Engineer: The target is a helix-turn-helix type 11 domain-containing protein from Archaea, possibly just one domain of it: MDNLTTNERAIVFVLMNSDLKLSYEDLAAMLGKRKSTIRGQVNSIKQKSEGLIEEIIGENNKKRVFIPEQTRDLLLKTNKVRNKGKR

The starting design is an 80-residue minibinder: QLEELIEFLIDGEVLRIVLRHLQRRFGPDFSEQYKAFVEAVRVIKDPDSSDEAKARGRRILRKFLRRFQRAVRRIRRRQQ

How does it sit?

Analyst: The structures and binding effects here are model predictions, so experiments might show something different. On binder helix 1, Leu5 rests against target Met16 and Leu76, and Phe8 against target Asn79. The binder's loop residue Asp11 forms a salt bridge with target Arg9. From helix 2, Val14 and Val18 cover target Ala10 and Phe13. From helix 4, Phe68, Val72 and Ile75 gather around target Met30, while Arg73 pairs with target Asp19.

Engineer: I'll call the best design so far the template. Is the E4L mutant a better binder than the starting one?

Analyst: Yes, it's predicted to be better. Binder Glu4, on helix 1, only grazes target Leu76, whereas leucine settles against target Met16, Leu75 and Leu76. That greasy patch probably suits a hydrocarbon side chain more than a charge. E4L goes into the template.

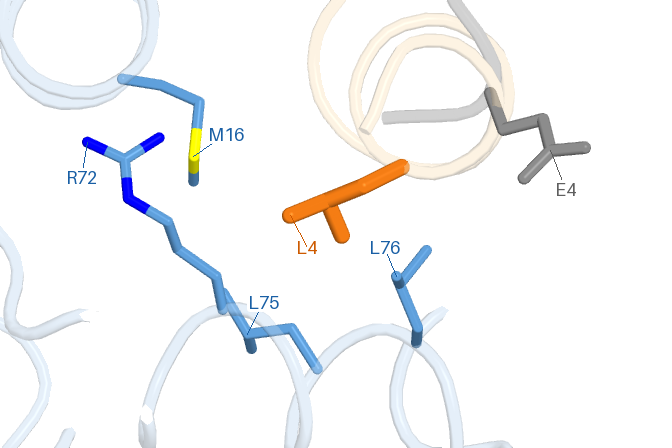
E4L beside target Met16, Arg72, Leu75 and Leu76, with the old side chain gray, the new one orange and target residues blue. Each close-up shows one of several predicted models, with close polar atoms joined by dashes; the text counts only contacts that most of the models share.

Engineer: True or false: L65N would outperform the template.

Analyst: False, the two are predicted to tie. Leu65, on binder helix 4, leans on target Asn17, which asparagine hardly reaches. Elsewhere binder Phe37 gains contact with target Phe13 as binder Phe68 loses it, so gains and losses may cancel. The template stays.

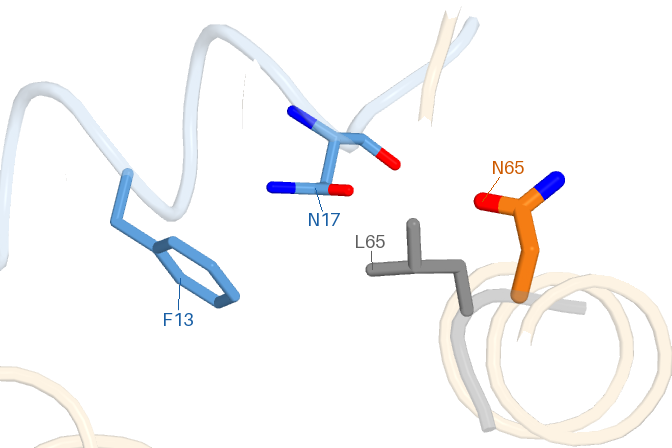
L65N with target Phe13 and Asn17.

Engineer: Does L5I make a better or a worse binder?

Analyst: Neither; computed binding stays comparable. On binder helix 1, Leu5 touches target Met16, while isoleucine meets target Phe13 and Asn17 instead. An equally hydrophobic side chain seems to trade one partner for others without net gain, so Leu5 remains.

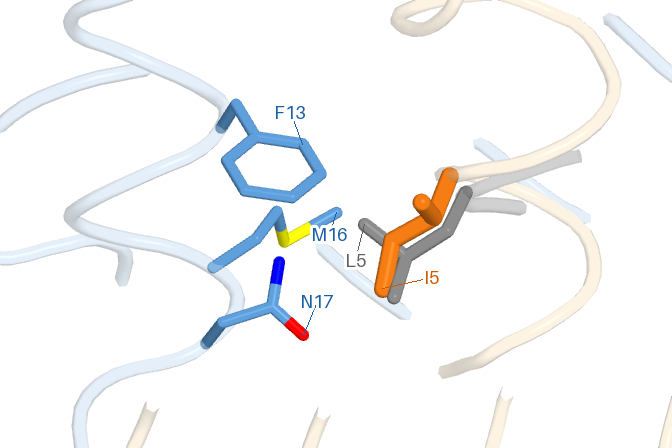
L5I with target Phe13, Met16 and Asn17.

Engineer: Give a verdict on F8Q: tighter, looser or the same?

Analyst: Much looser, as predicted. In this template, binder Phe8 on helix 1 lies against target Met1 and Val81. With glutamine, the binder can't be placed reliably, so there are no new contacts to read. The ring may be steadying this particular arrangement, and it stays.

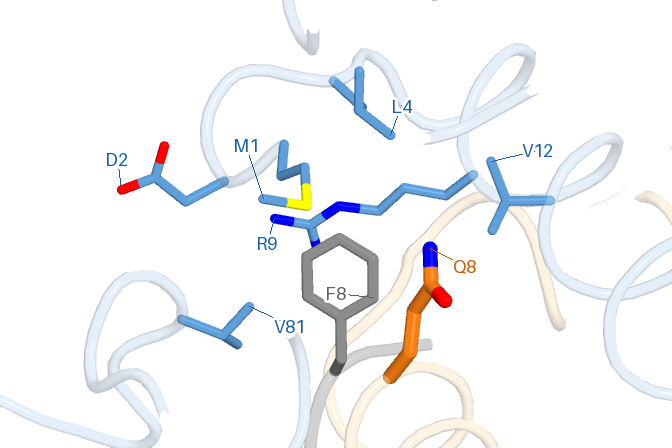
F8Q laid onto the earlier design's pose, near target Met1, Arg9, Val12 and Val81.

Engineer: Is E7A/R76A a better binder than the template?

Analyst: No, they're predicted to be on par. On binder helix 1, Glu7 skims target Val81, and alanine meets target Asn79. On helix 4, Arg76 lies along target Leu20 and forms a salt bridge with target Asp26, but also nears the positive target Arg64. Alanine gives up both attraction and repulsion, which may balance. Neither edit is kept.

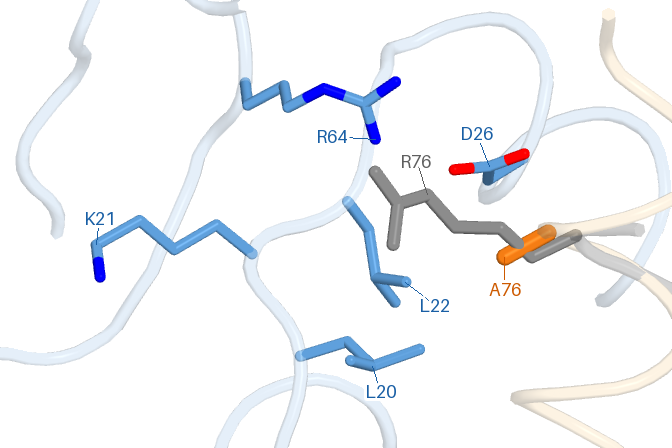
R76A with target Leu20, Asp26 and Arg64.

Engineer: True or false: E7Y/V18H would outperform the template.

Analyst: False, it's predicted to underperform badly. Binder Glu7 has little contact to lose, but Val18 on helix 2 sits against target Ala10 and Phe13. A larger, polar histidine could fit poorly there. The mutant has no dependable pose, though, and the tyrosine could share the blame. Both are dropped.

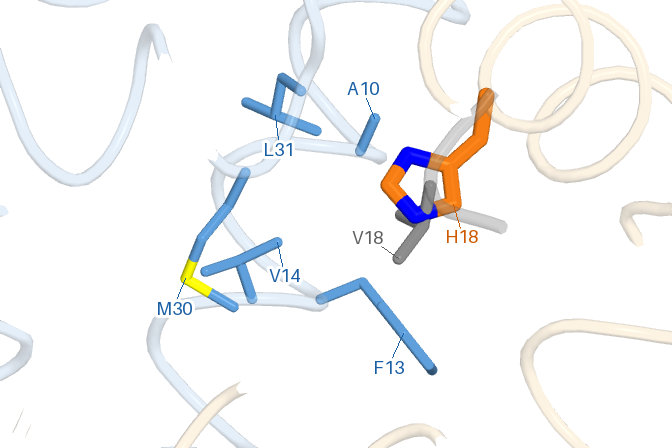
V18H with target Ala10, Phe13, Val14, Met30 and Leu31.

Engineer: Does Q69N improve the binder or worsen it?

Analyst: It improves predicted binding. Gln69, on binder helix 4, hydrogen-bonds to the backbone of target Asn17. Asparagine keeps that bond, adds one to the backbone of target Asp19, and nestles against target Ser18 and Asp19. The shorter amide appears better matched to this loop, where the target's backbone is free to accept a partner. Q69N joins the template.

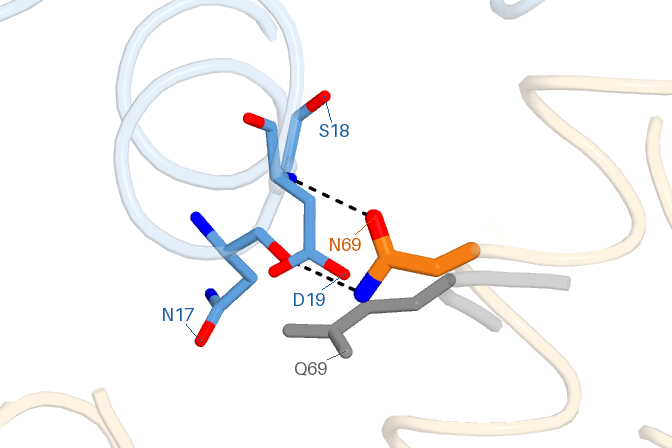
Q69N with target Asn17, Ser18 and Asp19.

Engineer: Your verdict on L9G/H21N?

Analyst: Tighter, by prediction. Binder Leu9, in a loop, has no lasting target contact, and glycine only brushes target Phe13. On helix 2, His21 hydrogen-bonds to the backbone of target Ala29; asparagine bonds to the backbones of both Ala29 and Met30 while still touching target Leu31. That bonding may help, or glycine may ease the loop's turn. The effects can't be separated, and both edits carry forward.

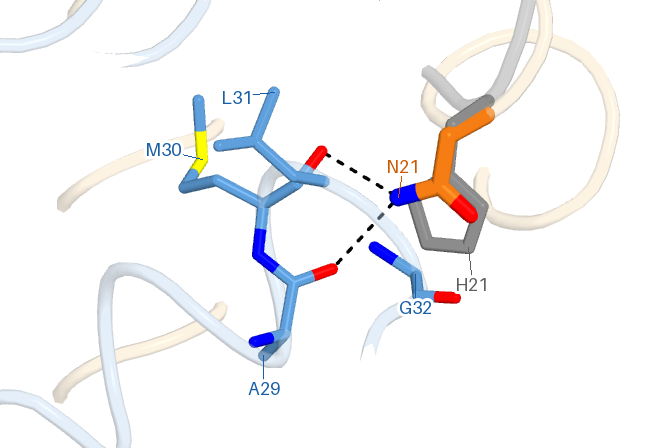
H21N with target Ala29, Met30, Leu31 and Gly32.

Engineer: Is the N69K mutant better than the template?

Analyst: No, it's predicted to be a poorer binder. Lysine forms a salt bridge with target Asp19, but gives up binder Asn69's hydrogen bonds to the backbone of target Asn17 and Asp19. An exposed charge pair apparently doesn't repay the loss of a well-placed amide. Asn69 stays.

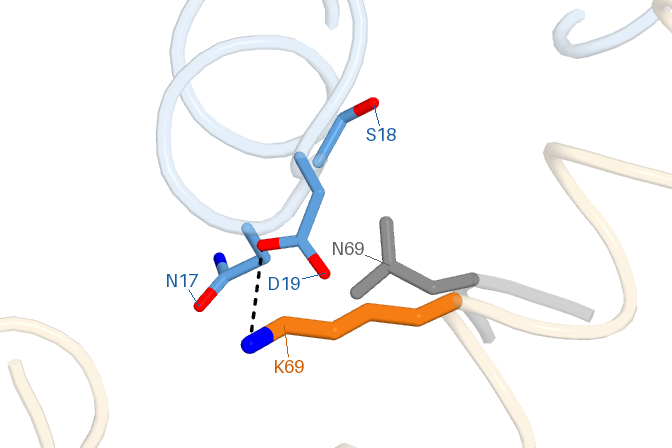
N69K with target Asn17, Ser18 and Asp19.

Engineer: True or false: Q1S/R76V would outperform the template.

Analyst: True, it's predicted to outperform it. At the binder's tip, serine loses Gln1's hydrogen bond to the backbone of target Asn17 and makes only glancing contact. Valine loses binder Arg76's salt bridge with target Asp26 and its bond to the backbone of target Lys21, but rests on target Leu20 and removes the charge near target Arg64. Since alanine here was part of a tie, hydrophobic contact may matter alongside charge relief, though neither edit is isolated. Both are kept.

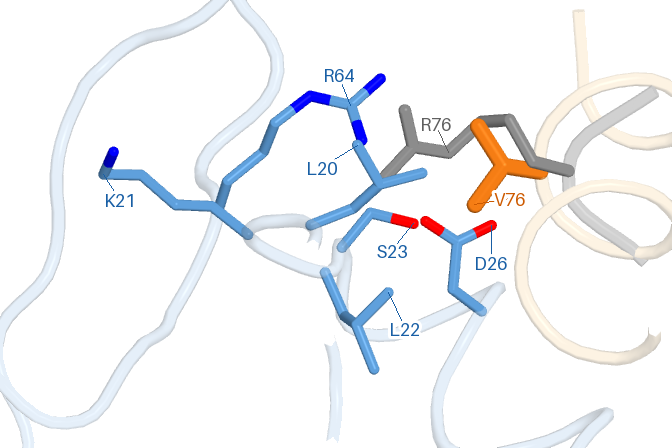
R76V with target Leu20, Lys21, Asp26 and Arg64.

Engineer: Does F8Q/L22V/F26Y give a better or a worse binder?

Analyst: A better one, in the predictions. Binder Phe8 now lies among target Met1, Met16, Leu75 and Asn79; glutamine instead meets target Phe13 and hydrogen-bonds to target Asn17. On binder helix 2, Val22 keeps Leu22's contact with target Met30, and loop position 26 has no regular target contact with either ring. F8Q alone fared very badly in an earlier template, so its effect seems to depend on the intervening or accompanying edits. All three enter the template.

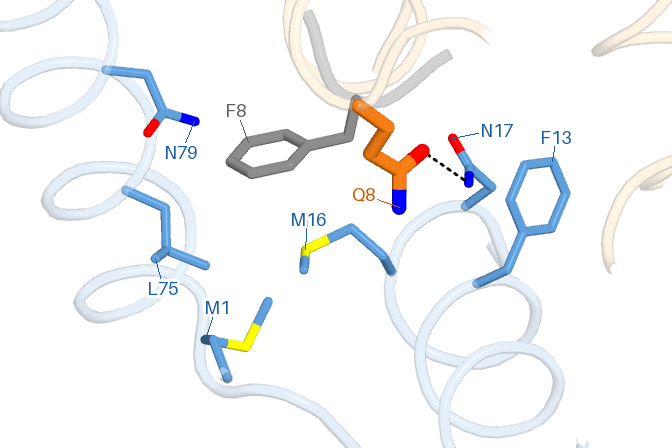
F8Q with target Met1, Phe13, Met16, Asn17, Leu75 and Asn79.

Engineer: And F64M: tighter, looser or the same?

Analyst: Far looser, as modelled. Phe64, on binder helix 4, meets target Phe13 ring to ring, and with methionine no trustworthy pose emerges. A flexible chain probably can't replace that rigid aromatic surface, which may also brace the binder's own fold. Phe64 stays.

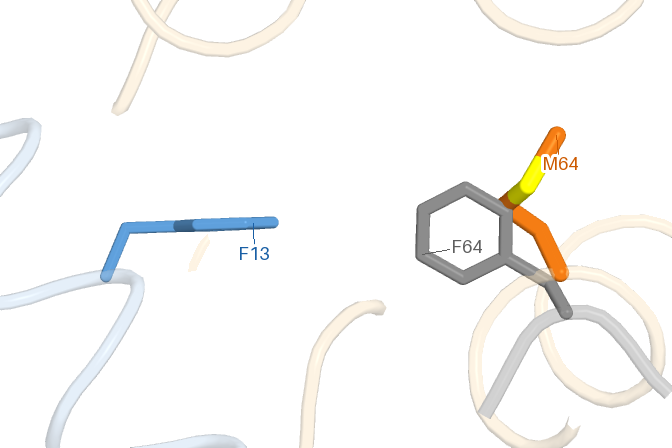
F64M with target Phe13.

Engineer: Is L4F/D11G/F68Y a better binder than the template?

Analyst: No, it's predicted to be much poorer. Phenylalanine keeps binder Leu4's contacts with target Met16 and Leu76 but misses target Arg72. Glycine removes binder Asp11's salt bridge with target Arg9. Tyrosine trades binder Phe68's contacts with target Val14 and Ser18 for Phe13 and Met30, and binder Gln8 loses its bond to target Asn17. The missing salt bridge is one plausible cause, but the bulkier rings could also disturb the fit. None is kept.

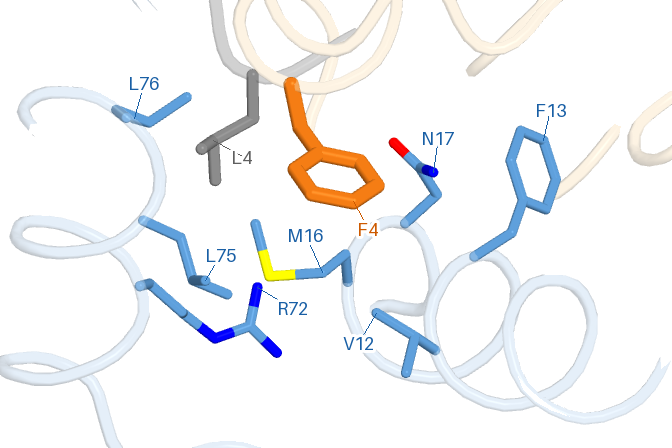
L4F with target Met16, Arg72, Leu75 and Leu76.

Engineer: True or false: E7T/D11W/V72L would outperform the template.

Analyst: False, it's expected to fall far short. In the template, binder Glu7 hydrogen-bonds to target Asn83, Asp11 pairs with target Arg9, and Val72 touches target Met30. The mutant's placement is too uncertain to show what replaces these contacts. A second large drop involving Asp11 hints that its charge matters, though other edits accompany it each time. The template is unchanged.

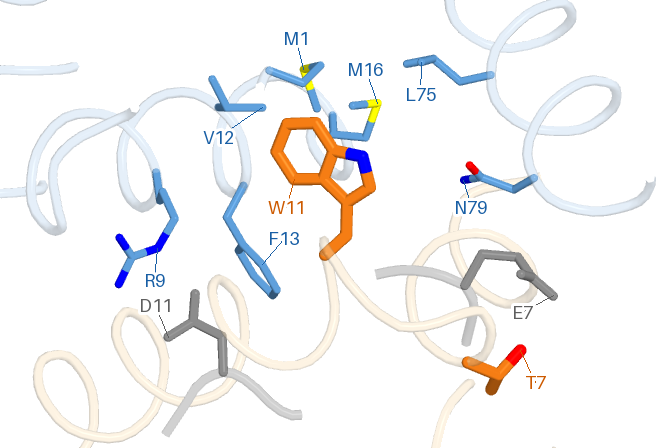
D11W and E7T laid onto the earlier design's pose, near target Arg9, Phe13, Met16 and Asn79.

Engineer: Does L4K/L5A/Q79M make the binder better or worse?

Analyst: Much worse, by prediction. Binder Leu4 covers target Met16 and Leu76, Leu5 touches target Phe13, and Gln79 on helix 4 lies against target Asp26. The mutant has no convincing pose. Charging one leucine and shortening the other would plausibly loosen helix 1, consistent with E4L, but the methionine's share is unknown. All are discarded.

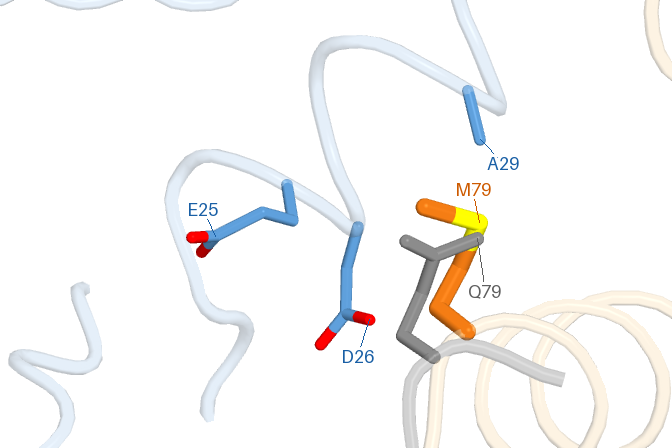
Q79M with target Glu25, Asp26 and Ala29.

Engineer: What's the verdict on V14A?

Analyst: Looser, as computed. Val14, on binder helix 2, fits against target Arg9, Ala10 and Phe13, and alanine reaches only Arg9. Binder Leu15 picks up target Phe13, but that apparently doesn't make up for valine's missing methyl groups. Val14 stays.

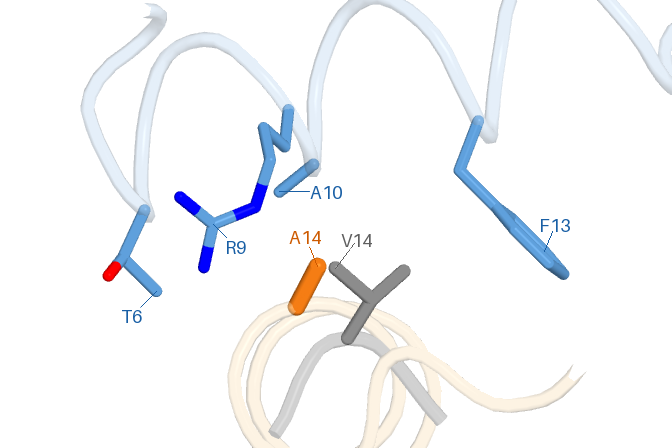
V14A with target Thr6, Arg9, Ala10 and Phe13.

Engineer: Is S1E/V76A/Q79N better than the template?

Analyst: No, it's predicted to be far poorer. Glutamate loses binder Ser1's faint contact with target Met16 and Asn17, and alanine scarcely reaches target Leu20 and Asp26, where binder Val76 rests. Asparagine goes beyond binder Gln79's simple contact with target Asp26, hydrogen-bonding to it, to target Lys62 and to the backbone of target Glu25. Lost hydrophobic contact may contribute, but the contacts don't explain so large a drop. These edits aren't kept.

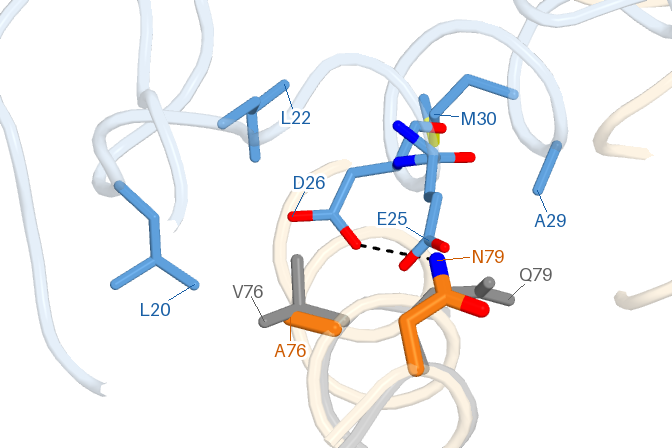
Q79N and V76A with target Leu20, Glu25, Asp26 and Met30.

Engineer: Which design comes out best overall?

Analyst: The one carrying Q1S/E4L/F8Q/L9G/H21N/L22V/F26Y/Q69N/R76V, which has a confidently modelled interface and is predicted to bind far better than the start: SLELLIEQGIDGEVLRIVLRNVQRRYGPDFSEQYKAFVEAVRVIKDPDSSDEAKARGRRILRKFLRRFNRAVRRIVRRQQ

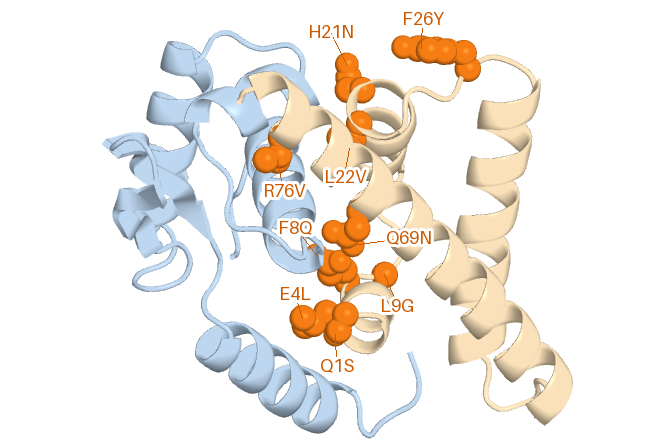
The whole final complex, with the target pale blue, the binder pale orange and side chains that differ from the start as orange spheres.

Engineer: So what does this target want from a binder?

Analyst: The predictions favor hydrophobic cover around target Phe13, from an aromatic ring at binder position 64 and aliphatic side chains at 5, 14 and 18. They also favor leucine at binder position 4, against target Met16 and Leu76, and a short amide at 69 that bonds to the backbone of target Asn17 and Asp19.

With less certainty, since these positions changed only in combinations, they favor binder Asp11 opposite target Arg9, Val76 on target Leu20, Asn21 beside target Leu31, and valines at 22 and 72 on target Met30. Binder Gln8 reaches target Asn17, but is favored only in the later setting.

They argue against shrinking binder Val14, replacing the Phe64 ring with methionine, putting a charge at position 4, or trading Asn69's backbone bonds for a salt bridge. Extra hydrogen bonds alone don't guarantee better predicted binding.